Interviewer: The binder, a 79-residue minibinder, covers a patch of strands, helices and loops on a NUDIX domain-containing protein from Kineosporia.

The target sequence is: MSGRQVVRRPYAMALSLYRRLPRFLRLWIIRRVAPGHTVGALALIEHDGHLLMLKQRHRRGWTFPGGLLNRGENGSSAVVREVEEETGLRVEVGLPFSTVVEPGSRRVDILFWVRVEEQFPVEAAGEALEAGWIAIEDLMDPATTDEPTRTAVAEFVRFQGANPAPHQGRKLGVV

The starting binder is: MDIDAIKIDGEVLVLVEDDDGNDYVYDYEELKELAEDLIVIPPNSDGYKVFEINTPEFSFVLVIDSDGNPSVVETDDVD

What does that surface offer?

Designer: The target's strands present Val39, Thr99 and Ile110, while a helix carries Tyr11, Leu15, Tyr18 and Arg19. All structures and outcomes here are computed, not measured. Each trial mutates the best binder so far, the baseline.

Interviewer: Does Leu34Glu/Asn44Ser improve or worsen binding?

Designer: Neither; the prediction looks neutral, so the baseline stays. The binder's loop residue Asn44 hydrogen-bonds to target Thr99, whereas the shorter serine only grazes it. Binder Tyr48 gains a hydrogen bond to target His37, perhaps compensating. Helix position 34 makes little contact either way.

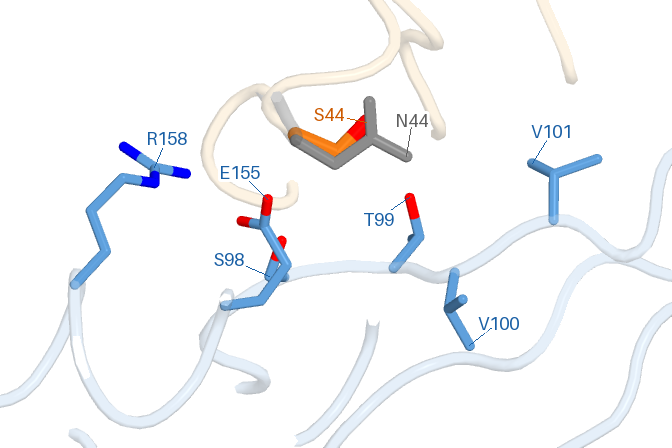
Asn44Ser near target Thr99 and Glu155, with the old side chain gray, the new one orange and target residues blue. Each close-up shows one of several predicted models, with close polar atoms joined by dashes; the text goes by what most predictions agree on, which may be fewer bonds.

Interviewer: Is Ile8Thr/Asn44Leu/Val61Ile likely to hurt the interaction?

Designer: Yes, badly, by prediction, and no reliable pose emerges. In the baseline, Ile8 rests against target Tyr11 and Leu15, and Val61 against target Val39. Threonine offers less hydrophobic surface, isoleucine adds bulk, and leucine cannot make Asn44's side-chain hydrogen bonds. Any could contribute.

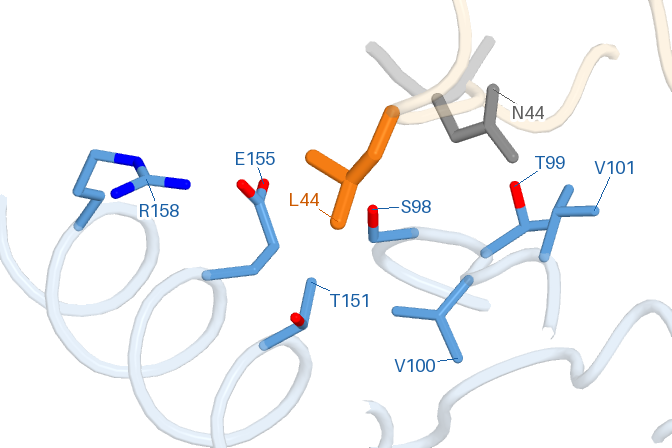
Asn44Leu beside target Ser98, Thr99 and Glu155.

Interviewer: Tell me whether Asp4Trp/Tyr24Gln/Asn44Tyr/Val50Lys affects binding.

Designer: It seems to: predicted binding weakens sharply, with no trustworthy placement. The binder gives up Asp4, which pairs with target Arg26, and Tyr24, which lies against the target's N-terminus. Crowding target Thr99 with a ring and a charge is another possible cause.

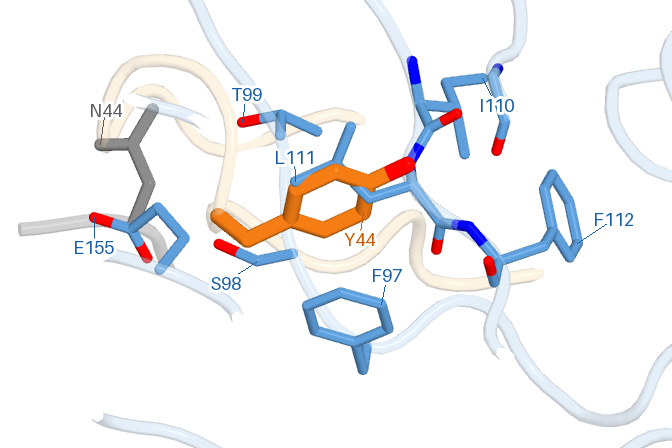
Asn44Tyr laid onto the earlier design's pose, near target Phe97, Ser98 and Thr99.

Interviewer: Comment on whether Asp23Glu/Asp76Pro favors or disfavors binding.

Designer: It favors predicted binding, and both mutations enter the baseline. On the binder's third strand, Asp23 merely touches target Arg19, but the longer glutamate forms salt bridges with target Arg19 and Arg26. That reach plausibly helps, although Pro76, a loop residue brushing target Leu69, may share the credit.

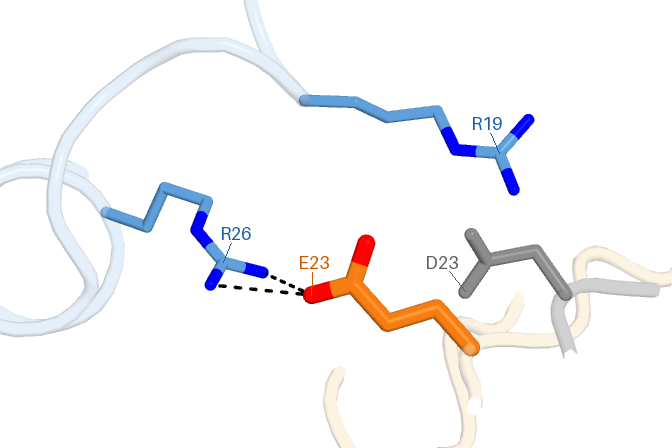
Asp23Glu with target Arg19 and Arg26.

Interviewer: Would you estimate that Glu30Lys/Ile41His/Tyr48Leu/Pro76Lys strengthens, weakens or preserves binding?

Designer: Weakens it greatly, by this estimate, leaving the pose uncertain. The binder's strand residue Ile41 nestles among target Pro96, Ser98, Thr99 and Ile110, where polar histidine may fit poorly. Tyr48's ring against target Val101 also goes, and the added lysines may suit an arginine-rich target badly.

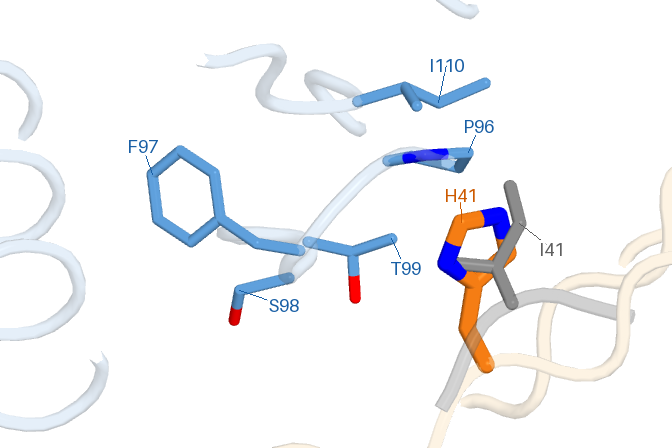
Ile41His among target Pro96, Ser98, Thr99 and Ile110.

Interviewer: Does Ile8Leu/Ser45Ala/Tyr48Asp improve or worsen binding?

Designer: Improves it, in the prediction, and all three carry forward. Binder Leu8 touches target Ala14 but loses isoleucine's contact with target Tyr11 and Leu15. Ala45 drops the side-chain hydrogen bond to target Glu155 while keeping the backbone one, and Asp48 still meets target Val101. These contacts don't explain the gain.

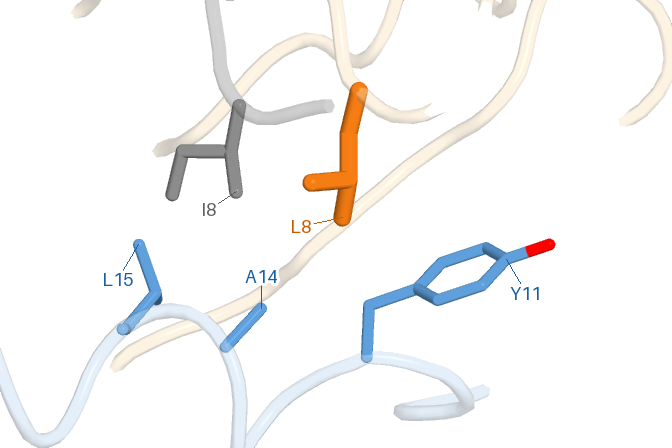
Ile8Leu beside target Tyr11, Ala14 and Leu15.

Interviewer: Is Glu23Ile/Ile41Asn/Glu74Gln likely to hurt the interaction?

Designer: Yes, the predicted loss is large, and the binder shifts. Its Ile23 settles against target Leu15 and Tyr18, giving up the salt bridge to target Arg19. Asn41 retains target Pro96 and Thr99 but loses Ser98 and Ile110. Both seem likelier causes than position 74, which only skims target His37 either way.

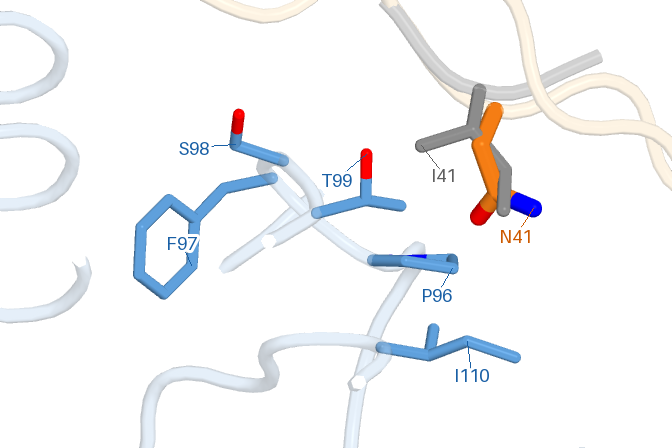
Ile41Asn with target Pro96, Thr99 and Ile110.

Interviewer: Tell me whether Glu11Asp/Asn54Ser/Val73Ile/Asp77Tyr affects binding.

Designer: It seems to: predicted binding improves, making this the baseline. On the binder's last strand, Ile73 keeps valine's contacts with target His37, Thr38 and Val39 and also reaches Val108, so better filling may help. Asp11 preserves a hydrogen bond to target Tyr11. The gain comes despite Tyr77 losing a salt bridge to target Arg71, and Ser54 a faint contact with target Asn74.

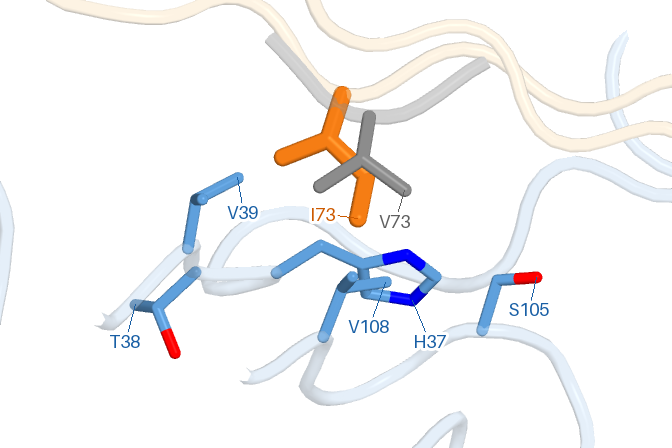
Val73Ile against target His37, Thr38, Val39 and Val108.

Interviewer: Does Ala45Trp/Val63Gln favor or disfavor binding?

Designer: It strongly disfavors predicted binding. Binder Trp45 keeps alanine's contacts with target Glu155 and Arg158. Gln63 gains a hydrogen bond to target Ser105, while binder Ser71 loses its own, and binder Thr75 leaves target Val39. Extra bulk may disturb the fit, but the contacts hardly explain so large a drop.

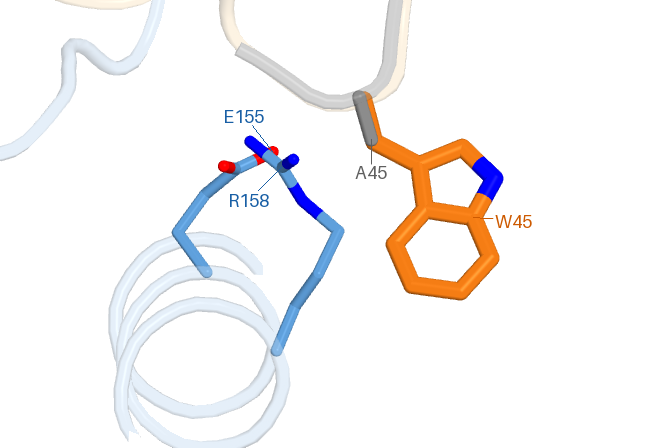
Ala45Trp beside target Glu155 and Arg158.

Interviewer: What is your estimate for Asp2Ser/Glu30Met/Pro43Leu/Glu74Phe?

Designer: Much weaker binding, by this estimate, without a dependable pose. Methionine cannot keep the salt bridge from the binder's helix to target Arg9. Replacing Pro43 may loosen a loop whose backbone hydrogen-bonds to target Arg158. Binder positions 2 and 74 have no lasting target contact in the baseline.

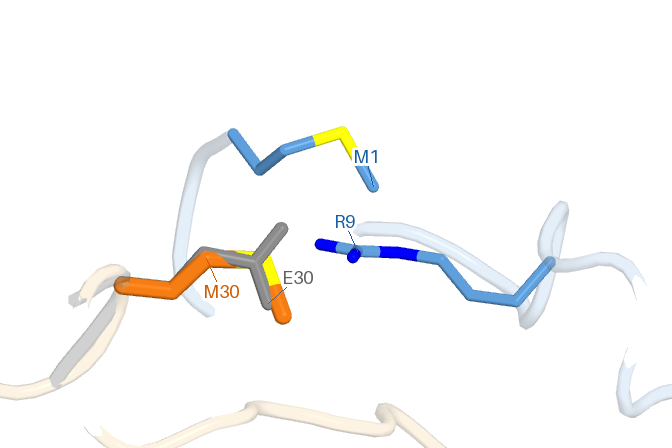
Glu30Met laid onto the earlier design's pose, near target Met1 and Arg9.

Interviewer: Does Leu15Arg/Ile39Phe/Asp65Glu improve or worsen binding?

Designer: Worsens it, in the prediction. Binder Leu15 lies against target Tyr18, whereas arginine puts a positive charge near target Arg23. Phe39 loses isoleucine's contact with target Pro96. These costs apparently outweigh Glu65's new hydrogen bonds to target Gly104 and Ser105.

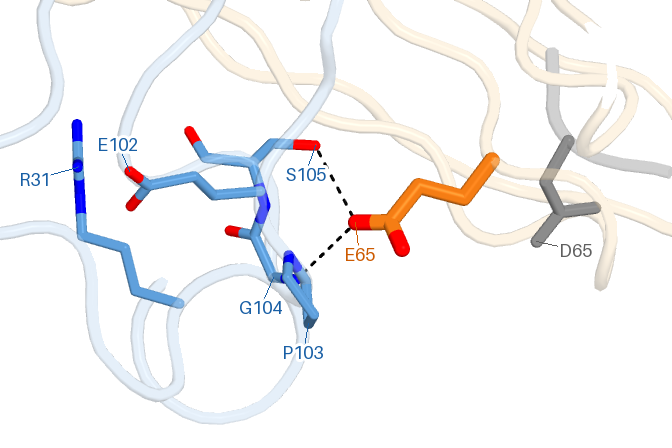
Asp65Glu beside target Gly104 and Ser105.

Interviewer: Is Leu8Gly/Asn44Glu/Val61Ala likely to hurt the interaction?

Designer: Yes, it is predicted to hurt severely, and no pose is convincing. Glycine and alanine strip away hydrophobic surface that meets target Tyr11 and Val39, and glycine may destabilize the binder's first strand. Glu44 also replaces the partner of target Thr99 with an acid near target Glu155.

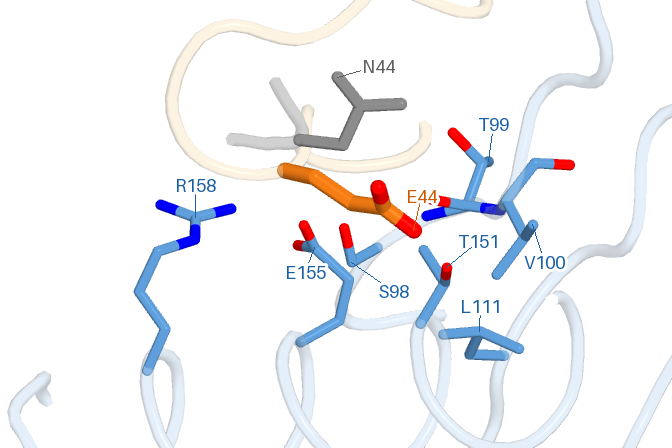
Asn44Glu laid onto the earlier design's pose, near target Thr99, Glu155 and Arg158.

Interviewer: Tell me whether Ile3Asp/Ile41His/Asp48Leu/Ile73Gln affects binding.

Designer: It seems to: modelled binding falls steeply, and the placement is doubtful. Binder Ile41 and Ile73, which cover target Ile110 and Val39 respectively, both turn polar, a plausible cause. Still, Asp48 beside target Val101 changes too, and Ile3, without steady target contact, might matter for folding.

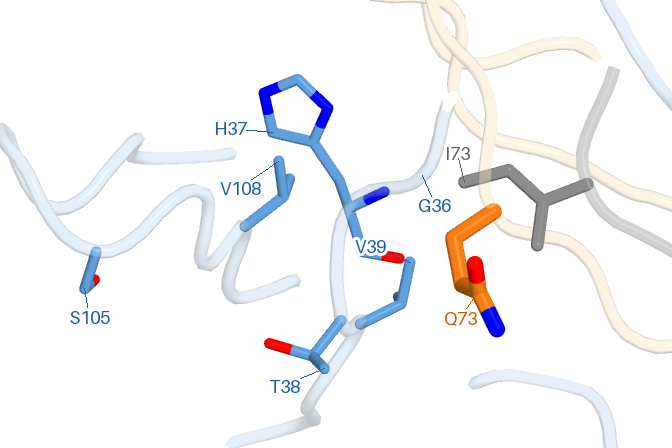
Ile73Gln near target His37, Thr38, Val39 and Val108.

Interviewer: Does Ala45Ser/Asn69Asp favor or disfavor binding?

Designer: Neither, by prediction, so the baseline stands. Binder Ser45 restores a side-chain hydrogen bond to target Glu155 without evident benefit, perhaps because water serves equally well there. Binder position 69 makes no stable contact in either form.

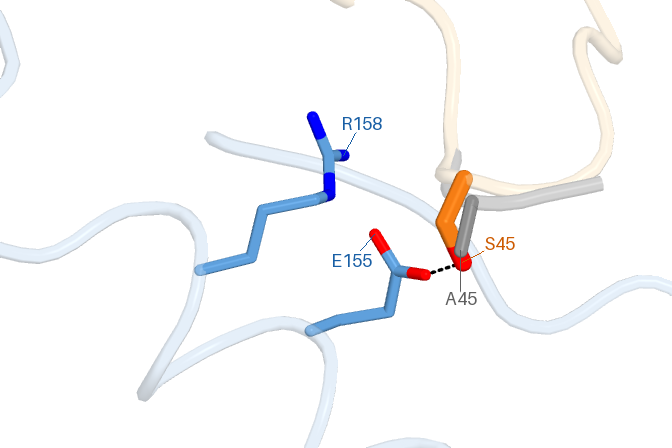
Ala45Ser with target Glu155 and Arg158.

Interviewer: Does Tyr26Trp/Asn44Phe strengthen, weaken or preserve binding?

Designer: Weakens it greatly, by this estimate, with no credible pose. Phenylalanine adds bulk and cannot reproduce binder Asn44's hydrogen bonds to target Thr99. Binder Tyr26 has no persistent target contact, though tryptophan could disturb the binder itself.

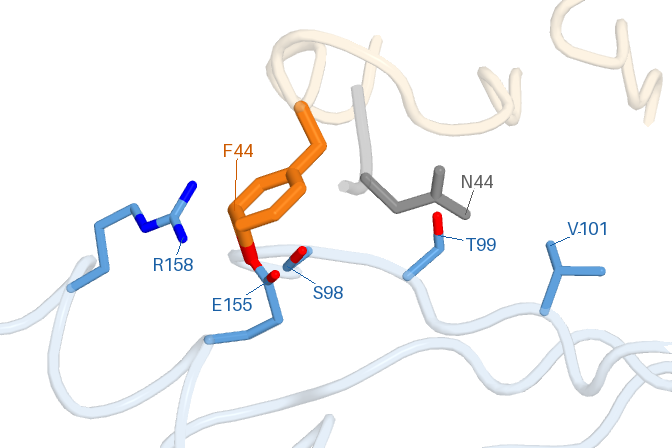
Asn44Phe near target Ser98, Thr99 and Val101.

Interviewer: Which design is best overall?

Designer: The one combining Asp23Glu/Asp76Pro, Ile8Leu/Ser45Ala/Tyr48Asp and Glu11Asp/Asn54Ser/Val73Ile/Asp77Tyr. Its predicted binding is far better than the starting binder's, and its modelled interface is confident.

Its sequence is: MDIDAIKLDGDVLVLVEDDDGNEYVYDYEELKELAEDLIVIPPNADGDKVFEISTPEFSFVLVIDSDGNPSVIETPYVD

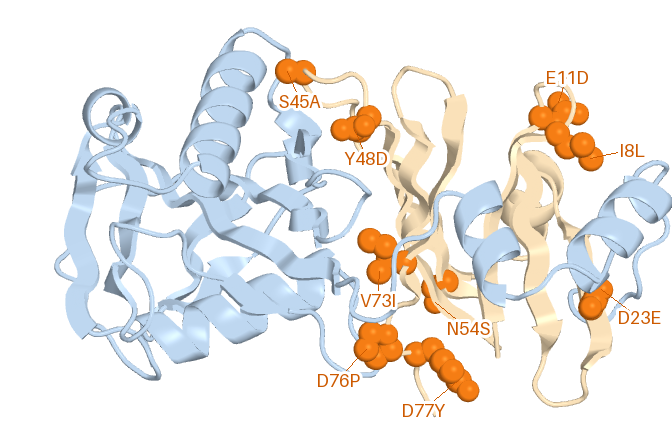
The final complex, with the target pale blue, the binder pale orange and side chains that differ from the start as orange spheres.

Interviewer: What does this target want from a binder?

Designer: The predictions favor hydrophobic side chains over the target's strands: Ile41 against target Pro96 and Ile110, and Val61 and Ile73 against target Val39. They also favor binder Leu8, Leu13 and Leu15 along target Tyr11 and Tyr18, and acids at binder positions 23 and 30, facing target Arg19 and Arg9. The binder's loop does best with small residues: asparagine or serine at 44, alanine or serine at 45.

Since mutations come in groups, individual causes remain inferences. With that caveat, the predictions argue against polar residues at binder positions 41 and 73, bulk at 44 or 45, an acid at 44, and positive charge near the target's arginines.